Side-chain changes in a minibinder against a Clostridium alpha/beta hydrolase

The starting design was a 63-residue minibinder that sat with one helix and one strand against an alpha/beta hydrolase from Clostridium, whose sequence here may be a single domain. All structures and binding effects described were computed, and none was measured.

Target sequence: MRLEDIKLWEKNVPDADLISTIGDLNNEGLPTLTPYLLKGEKPRPAIIVCPGGSFQFRASIEGEPIAKWLNKIGINAFVLNYRVAPFTPFTSTKDAVRAVRYIRYHALEFNIDPERIGMIGFSAGGYLTAFVGTRFDNGIIEPDSRNAQIMSMFLGEPDFNDPIDQTSCKLNAIILCYAETSPFSMEKLPPDS

Starting binder sequence: MYRIASVTARLSADGKTRSYPVRFPRDADDDDVERFLEYWLKLWIENNITLHLVVRFDDDDDD

Folding the sequences together gives this model.
């Protein structure tokens, strides 16, 4: 069942003050989630849907139709309305990370299994999915590498006054469909343990 | 043009990572990809696993 859109931040939206959005209808009121929740007593898994669109738009055919398909197979779905141009993919990545944390923090309210939260992404949305799924879960960046320094641009420090920012952004499934590989190419799945 | 997929799964019980390459026929359609994804997602629903599914196109189909 599709529900009302959810703002990922009620206030102090990251990066919102850095870019003029006058006349920018693509990002008005964003970022948000559009929930497609299952009915029933038992908690079920959830998957966040990240549409493609080259970080310029969000392709509608890769949003709601995917969420409804997930509902048919027994998975709660959320379409992520992540910010796009003139915001950079760094901002889009923050939105994706927040979405995972938001859903996990509110899992009881949504009747979702907090240990089974995944993400499916198409093209540019695949880039977000791969990046979040392989890079951001532990919230700890190893300080001694250039890769760790670059990755810290995508991981903000948790706001200790915001319990959502203190919630894990670990993904328990990633589904990459035609994922975009530049500039942060995701050539491999996570290494074997 | 081909659609290439892979499955990587890690069972929580043993922590072991397993990878399964999958190659779709040239004439595979979106329904074939949907059934592939649906099979593995249903296993994810029923089992305590971490799941990575990747679907790509082959760029070169000059055969």
């Amino acid at each position: 069942m599709r529900l009302e859109d959810i703002k990922l931040w009620e206030k102090n939206v990251p990066d919102a003050d850095l870019i003029s959005t006058i006349g920018d209808l693509n990002n008005e009121g964003l970022p948000t989630l559009t929930p497609y929740l299952l009915k029933g007593e038992k908690p079920r898994p959830a998957i966040i849907v990240c549409p493609g669109g080259s970080f310029q738009f969000r392709a509608s055919i890769e949003g709601e139709p995917i969420a409804k398909w997930l509902n048919k197979i027994g998975i709660n779905a959320f379409v992520l309305n992540y910010r796009v141009a003139p915001f950079t993919p760094f901002t889009s990545t923050k939105d994706a990370v927040r979405a995972v944390r938001y859903i996990r923090y509110h899992a009881l309210e949504f009747n979702i299994d907090p240990e089974r939260i995944g993400m499916i992404g198409f093209s540019a949305g695949g880039y977000l999915t791969a990046f979040v799924g392989t890079r951001f879960d532990n919230g700890i960046i190893e300080p001694d590498s250039r890769n760790a320094q670059i990755m810290s641009m995508f991981l903000g420090e948790p706001d200790f006054n915001d319990p959502i920012d203190q919630t894990s952004c670990k993904l328990n499934a990633i589904i990459l469909c035609y994922a975009e590989t530049s500039p942060f190419s995701m050539e491999k799945l996570p290494p074997d343990s | 043009m081909y659609r290439i997929a892979s499955v990587t799964a890690r069972l929580s019980a043993d922590g072991k990572t397993r990878s399964y390459p999958v190659r779709f026929p040239r004439d595979a359609d979106d329904d074939d990809v949907e059934r592939f994804l649906e099979y593995w997602l249903k296993l994810w629903i029923e089992n305590n696993i971490t799941l990575h599914l990747v679907v790509r196109f082959d760029d070169d189909d000059d055969d």

The binder's third strand extended the target's sheet, with Leu51, Leu53 and Val55 forming backbone hydrogen bonds to target Asn172, Ile174, Leu176 and Tyr178. Its first helix lay against Trp69 and Ile73 of a target helix and placed Trp44 among nearby strand and loop residues. Each design was made from the baseline, meaning the best design so far, and compared with it.

Design 1 changed leucine 41 to histidine in the binder's helix and was predicted to weaken binding greatly. Leu41 had rested against target Trp69, Ile73 and Ile175, whereas the variant could not be placed reliably. A polar imidazole ring probably suited this hydrophobic patch poorly. The starting design remained the baseline.

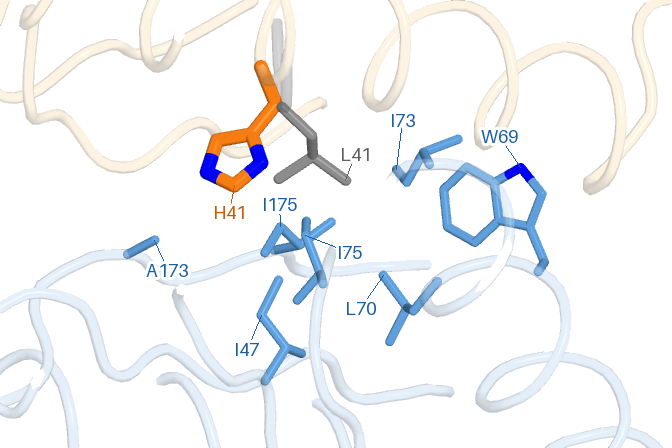
Binder leucine 41 (gray) to histidine (orange), with target residues including Trp69, Ile73 and Ile175 in blue. The close-ups each come from a single predicted structure, whose polar contacts are dashed; a bond that most other predictions lack is treated as absent in the text.

Design 2 combined leucine 51 to tyrosine with valine 54 to isoleucine, and the pair was predicted to weaken binding sharply. In the binder's third strand, Leu51 had bonded through its backbone to target Asn172 and Ile174, while Val54 touched target Leu176. No dependable pose emerged. Either larger side chain may have crowded the paired strands, and neither was kept.

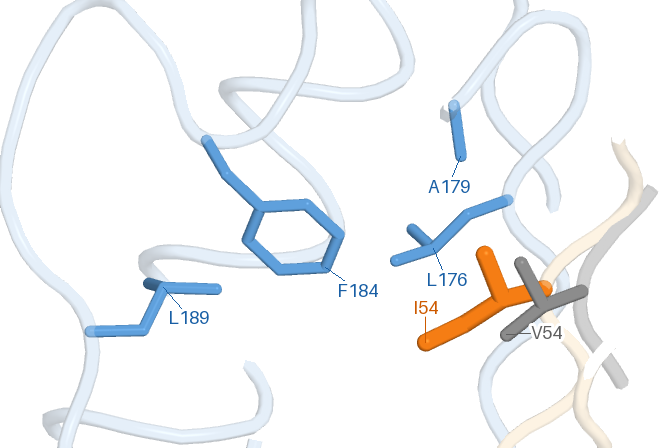
Binder valine 54 to isoleucine, near target Leu176, Phe184 and Leu189.

In design 3, the changes were arginine 10 to tyrosine, glutamate 34 to arginine, leucine 51 to arginine and valine 55 to threonine. Binding was predicted to weaken greatly. Binder Arg10 had made no lasting contact, but Glu34 had hydrogen-bonded to target Trp69, and Leu51 and Val55 belonged to the paired strand. Added polarity along that strand was one possible cause, although the new contacts were unresolved.

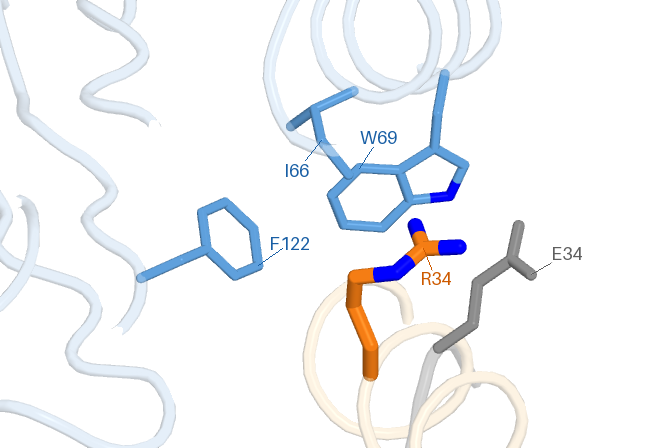
Binder glutamate 34 to arginine, with target Ile66, Trp69 and Phe122.

Design 4 changed arginine 10 to leucine, glutamate 34 to proline, leucine 37 to aspartate and leucine 53 to arginine, which together were predicted to weaken binding severely. Binder Glu34 and Leu37 had lain against target Trp69, and Leu53 against target Ile175. The variant had no credible placement. Proline can disturb a helix and charges are costly to bury, so several changes could have contributed.

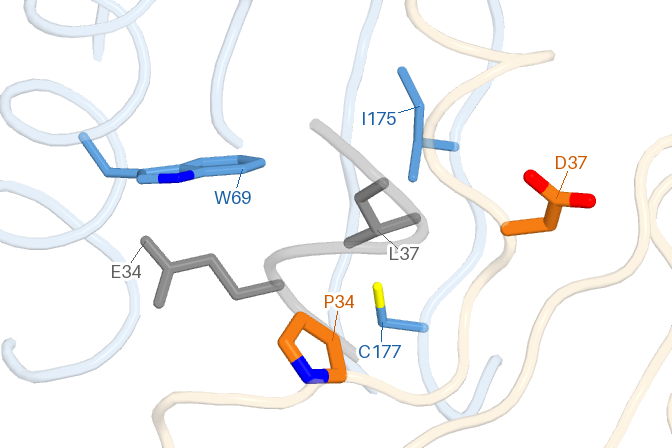
Binder glutamate 34 to proline and leucine 37 to aspartate, with target Trp69, Ile175 and Cys177.

Serine 6 to arginine, leucine 37 to phenylalanine, leucine 41 to tyrosine and phenylalanine 57 to tyrosine made up design 5, which was predicted to weaken binding greatly. Both binder leucines had touched target Trp69, Phe57 had met target Tyr178, and Ser6 had no regular partner. Two aromatic rings may have overfilled the helix face, though the pose was too uncertain to show this.

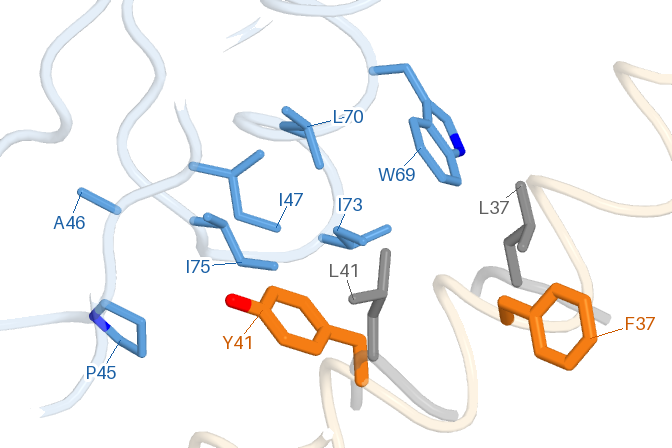
Binder leucine 41 to tyrosine and leucine 37 to phenylalanine, with target Ile47, Trp69 and Ile73.

Design 6 changed glutamate 46 to aspartate, asparagine 47 to alanine, leucine 51 to glycine and valine 54 to alanine. It was predicted to weaken binding by a wide margin. Binder Glu46 and Asn47 had only grazed target Arg116, whereas Leu51 and Val54 lay in the paired strand. No reliable complex resulted, perhaps because glycine and alanine favor strands less and offer less packing surface.

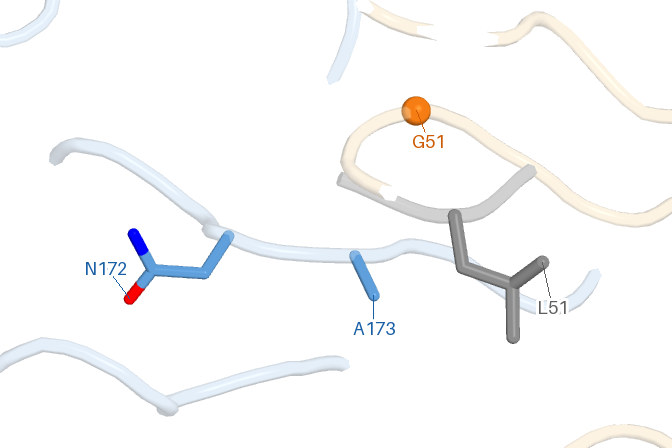
Binder leucine 51 to glycine, beside target Asn172 and Ala173.

Design 7 changed only leucine 41 to phenylalanine and was predicted to weaken binding. The ring kept leucine's contacts with target Trp69, Ile73 and Ile175 and also reached Ile47, Leu70 and Ile75. The binder shifted, bringing its Thr50 against target Asn172. Wider contact was thus no guarantee of a better design, and the ring may have displaced the helix from a better fit. Leucine was retained.

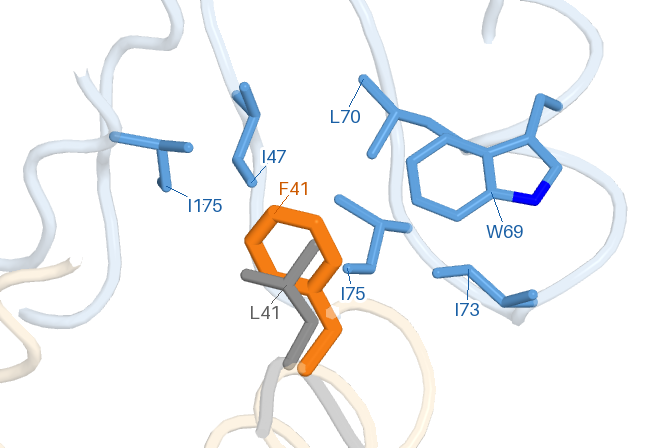
Binder leucine 41 to phenylalanine, among target Ile47, Trp69, Leu70, Ile73, Ile75 and Ile175.

Design 8 carried leucine 37 to threonine, isoleucine 45 to tyrosine, glutamate 46 to isoleucine and valine 55 to isoleucine, a set predicted to weaken binding greatly. Binder Leu37 had covered target Trp69, and Ile45 had touched target Ile75 while its backbone bonded to Arg116. The new arrangement was unclear. A small polar residue at one site and a bulky ring at the other may have spoiled the helix's fit.

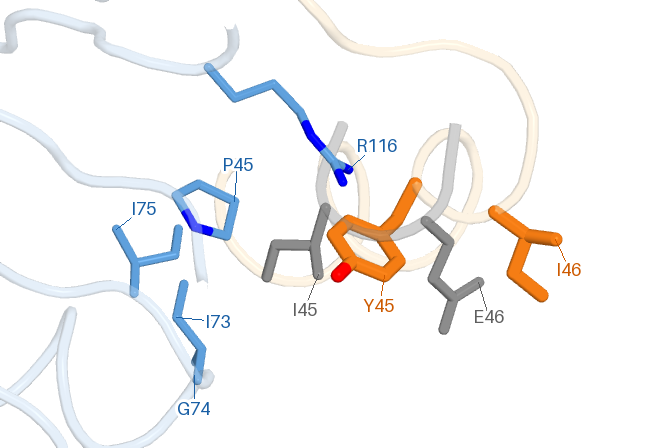
Binder isoleucine 45 to tyrosine and glutamate 46 to isoleucine, with target Pro45, Ile75 and Arg116.

Leucine 41 to aspartate, the sole change in design 9, was predicted to weaken binding severely. Leucine's packing against target Trp69, Ile73 and Ile175 gave way to an uncertain pose. A short, charged side chain would lose water there without finding a countercharge. Together with histidine and phenylalanine, this suggested a site selective for both hydrophobicity and shape.

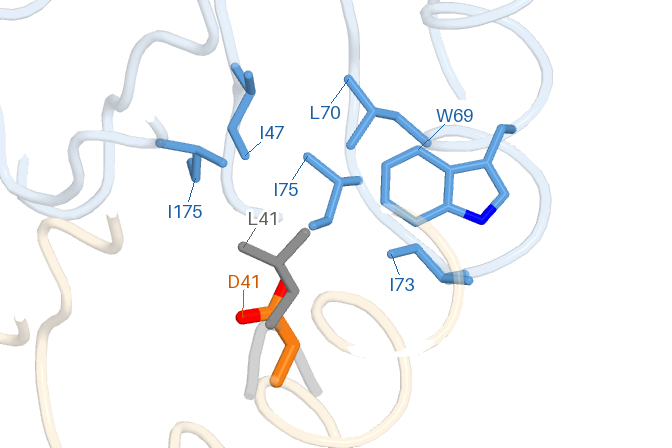
Binder leucine 41 to aspartate, with target Trp69, Ile73 and Ile175.

Design 10 changed leucine 37 to tyrosine, threonine 50 to leucine, histidine 52 to tryptophan and valine 55 to tyrosine. Binding was predicted to weaken greatly. In the binder's strand, Thr50 had brushed target Asn172, His52 had rested on Ile174, and Val55 had paired with Leu176 and Tyr178. Every replacement added bulk, so crowding was plausible, but no trustworthy pose located it.

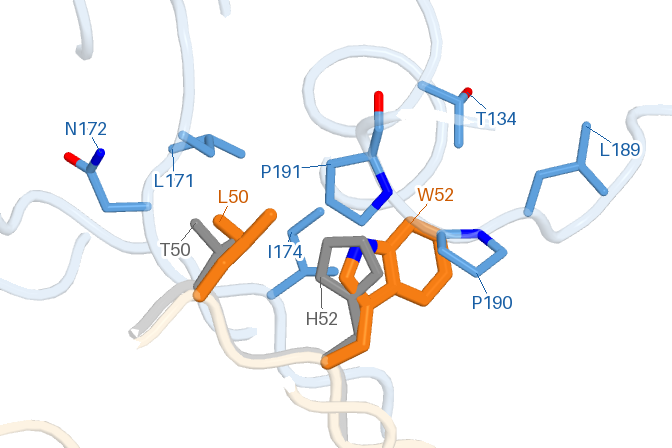
Binder histidine 52 to tryptophan and threonine 50 to leucine, with target Asn172, Ile174 and Leu189.

Design 11 joined arginine 10 to asparagine, leucine 41 to phenylalanine, valine 54 to isoleucine and valine 55 to lysine, and was predicted to weaken binding sharply. Its contacts could not be established. Phe41 alone had cost less, which implicated the other changes as well, most plausibly those at the binder valines that had adjoined target Leu176.

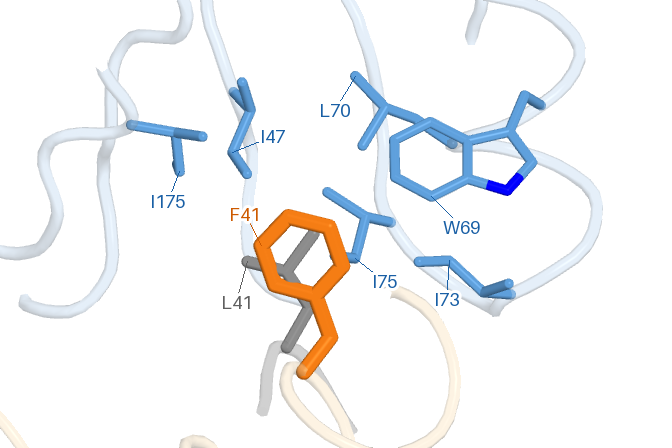
Binder leucine 41 to phenylalanine, near target Trp69, Leu70 and Ile73.

In design 12, leucine 37 to tryptophan and arginine 56 to isoleucine were predicted to weaken binding. Binder Leu37 had packed against target Trp69, while Arg56 scarcely reached target Tyr178. The variant's placement was doubtful. The large indole may have fitted poorly beside Trp69, although its effect was not isolated.

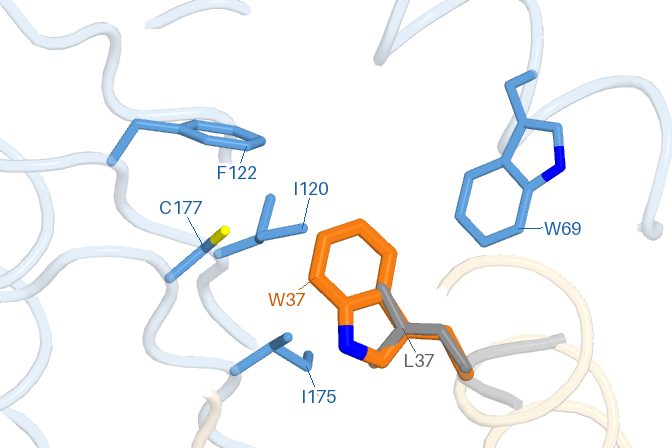
Binder leucine 37 to tryptophan, with target Trp69, Phe122 and Ile175.

Design 13 changed arginine 10 to tyrosine and leucine 53 to tyrosine, and was predicted to weaken binding greatly. Binder Arg10 had lacked a stable contact, whereas Leu53 sat in the middle of the paired strand against target Ile175. No convincing pose remained. A rigid ring with a polar tip at position 53 seemed the likelier cause.

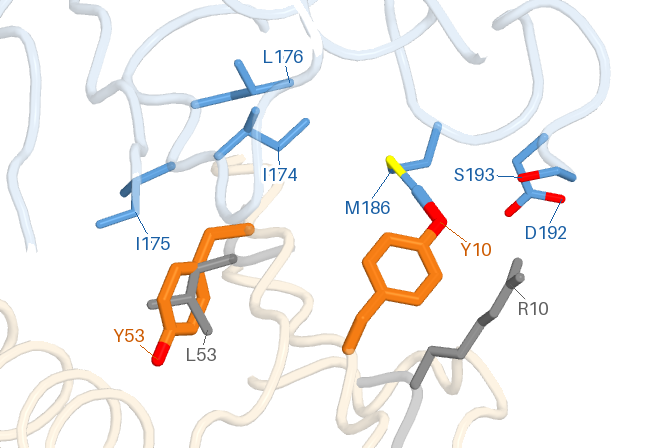
Binder leucine 53 to tyrosine and arginine 10 to tyrosine, with target Ile174, Ile175 and Leu176.

Design 14 paired leucine 37 to tyrosine with histidine 52 to asparagine. It was predicted to weaken binding. The original residues had touched target Trp69 and Ile174, respectively, and their replacements could not be positioned with confidence. Tyrosine may have crowded the helix, or the shorter asparagine may have covered Ile174 less well.

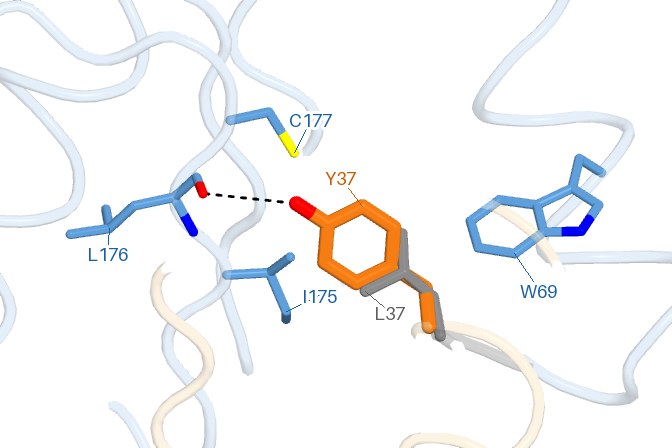
Binder leucine 37 to tyrosine, with target Trp69, Ile175 and Cys177.

With leucine 51 to glycine and phenylalanine 57 to histidine, design 15 was predicted to weaken binding severely. These binder residues had met target Asn172 and Tyr178 at opposite ends of the strand pairing, and the variant had no well-defined pose. A more flexible backbone at one end and a more polar ring at the other may have loosened the strand. The baseline was still the starting design.

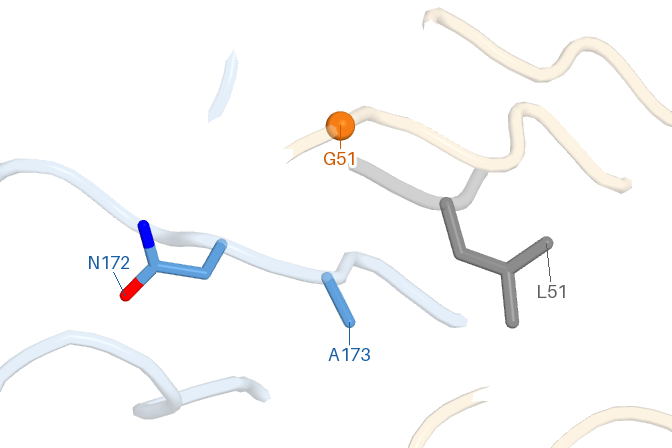
Binder leucine 51 to glycine, with target Asn172 and Ala173.

Design 16 changed alanine 13 to arginine and histidine 52 to arginine, and was predicted to strengthen binding. Position 13, in the binder's first strand, made no steady contact before or after. Arg52 lay against target Ile174 as histidine had, and the binder's pose shifted. Arginine's flexible stem can cover a hydrophobic residue while its charge stays in water, but the contacts did not explain the gain or assign it to either change. This design became the baseline.

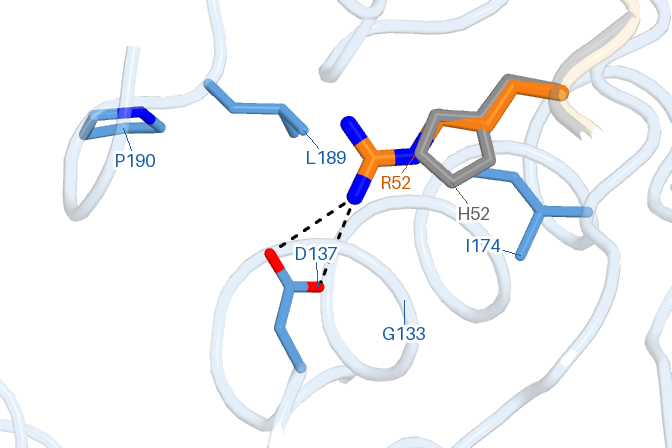
Binder histidine 52 to arginine, with target Asp137, Ile174 and Leu189.

Design 17 changed asparagine 48 to proline, in the loop between the binder's helix and third strand. Binding was predicted to strengthen. Asn48 had made no persistent contact and Pro48 only brushed target Arg116, while binder Glu38 lost the hydrogen bond and packing it had with target Trp69 in the baseline. These contacts did not account for the gain, but proline may have stiffened the loop in a suitable shape. The change was carried forward with both arginines.

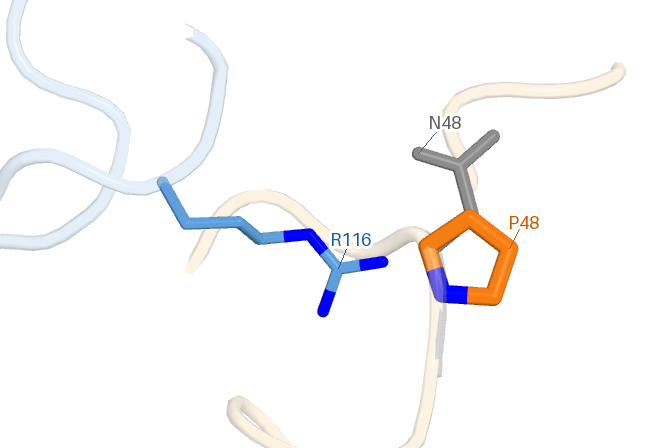
Binder asparagine 48 to proline, beside target Arg116.

Design 18 combined glutamate 34 to alanine, phenylalanine 36 to valine, leucine 53 to methionine and phenylalanine 57 to glutamine, and was predicted to strengthen binding. Binder Ala34 only grazed target Trp69, while Glu38 took over the hydrogen bond and packing there. Position 36 stayed out of steady contact. Met53 preserved the backbone pairing and the contact with target Ile175, and Gln57 lay against target Tyr178 as phenylalanine had. Binder Leu41 gained target Ile75, both it and Leu37 lost target Ile175, and binder Arg3 lost its hydrogen bond to Tyr178. Flexible methionine may have let the interface repack, but no change was tested alone. All four were kept.

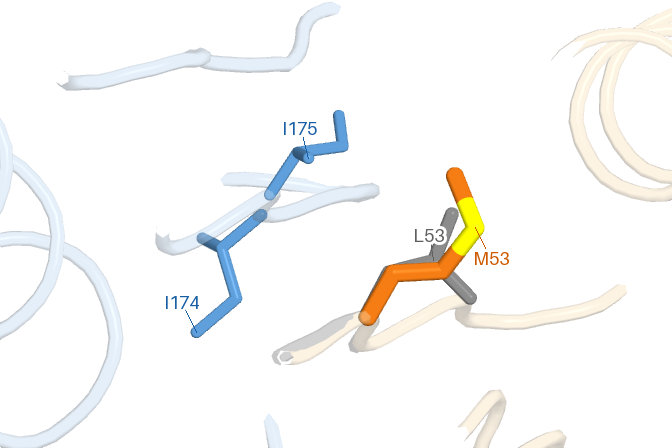
Binder leucine 53 to methionine, with target Ile174 and Ile175.

Design 18 was the best overall and was predicted to bind far more strongly than the starting design. It differed from the start in carrying Arg13, Ala34, Val36, Pro48, Arg52, Met53 and Gln57, and its interface was modelled with confidence.

Final binder sequence: MYRIASVTARLSRDGKTRSYPVRFPRDADDDDVARVLEYWLKLWIENPITLRMVVRQDDDDDD

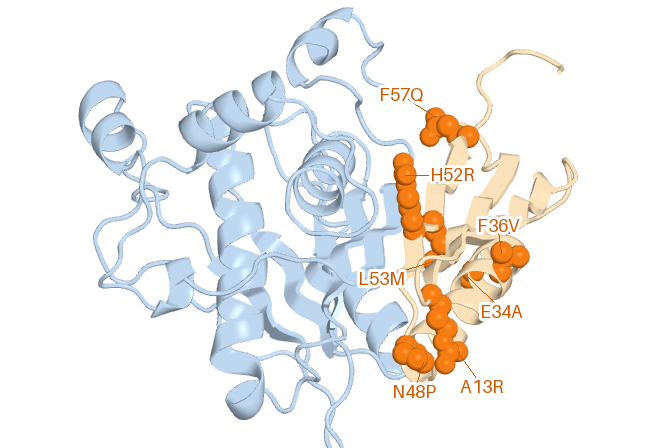
The whole final complex, with the target in pale blue, the binder in pale orange and the side chains that differ from the start as orange spheres.

The predictions favored a binder that paired its backbone at positions 51, 53 and 55 with the target from Asn172 to Tyr178. These positions carried nonpolar, nonaromatic side chains, with Leu51 against target Ala173, Met53 against Ile175 and Val55 against Cys177. Polar residues were accommodated alongside them, with Arg52 over target Ile174 and Gln57 against Tyr178, and proline was favored at position 48 in the preceding loop.

On the binder's helix, the predictions favored leucine at position 41 against target Trp69, Ile73 and Ile75, supported by Leu37, Glu38, Lys42 and Ile45. Binder Trp44 nestled among target Pro45, Ile47, Ile75, Arg116 and Ile117 and hydrogen-bonded to the backbone of Asn172, although no replacement for it was tested. The clearest things to avoid were polar, charged or aromatic side chains at position 41. With less certainty, because the changes came in groups, the predictions also disfavored aromatic or polar residues at position 37, glycine at 51, and tyrosine or a positive charge at 51, 53 or 55.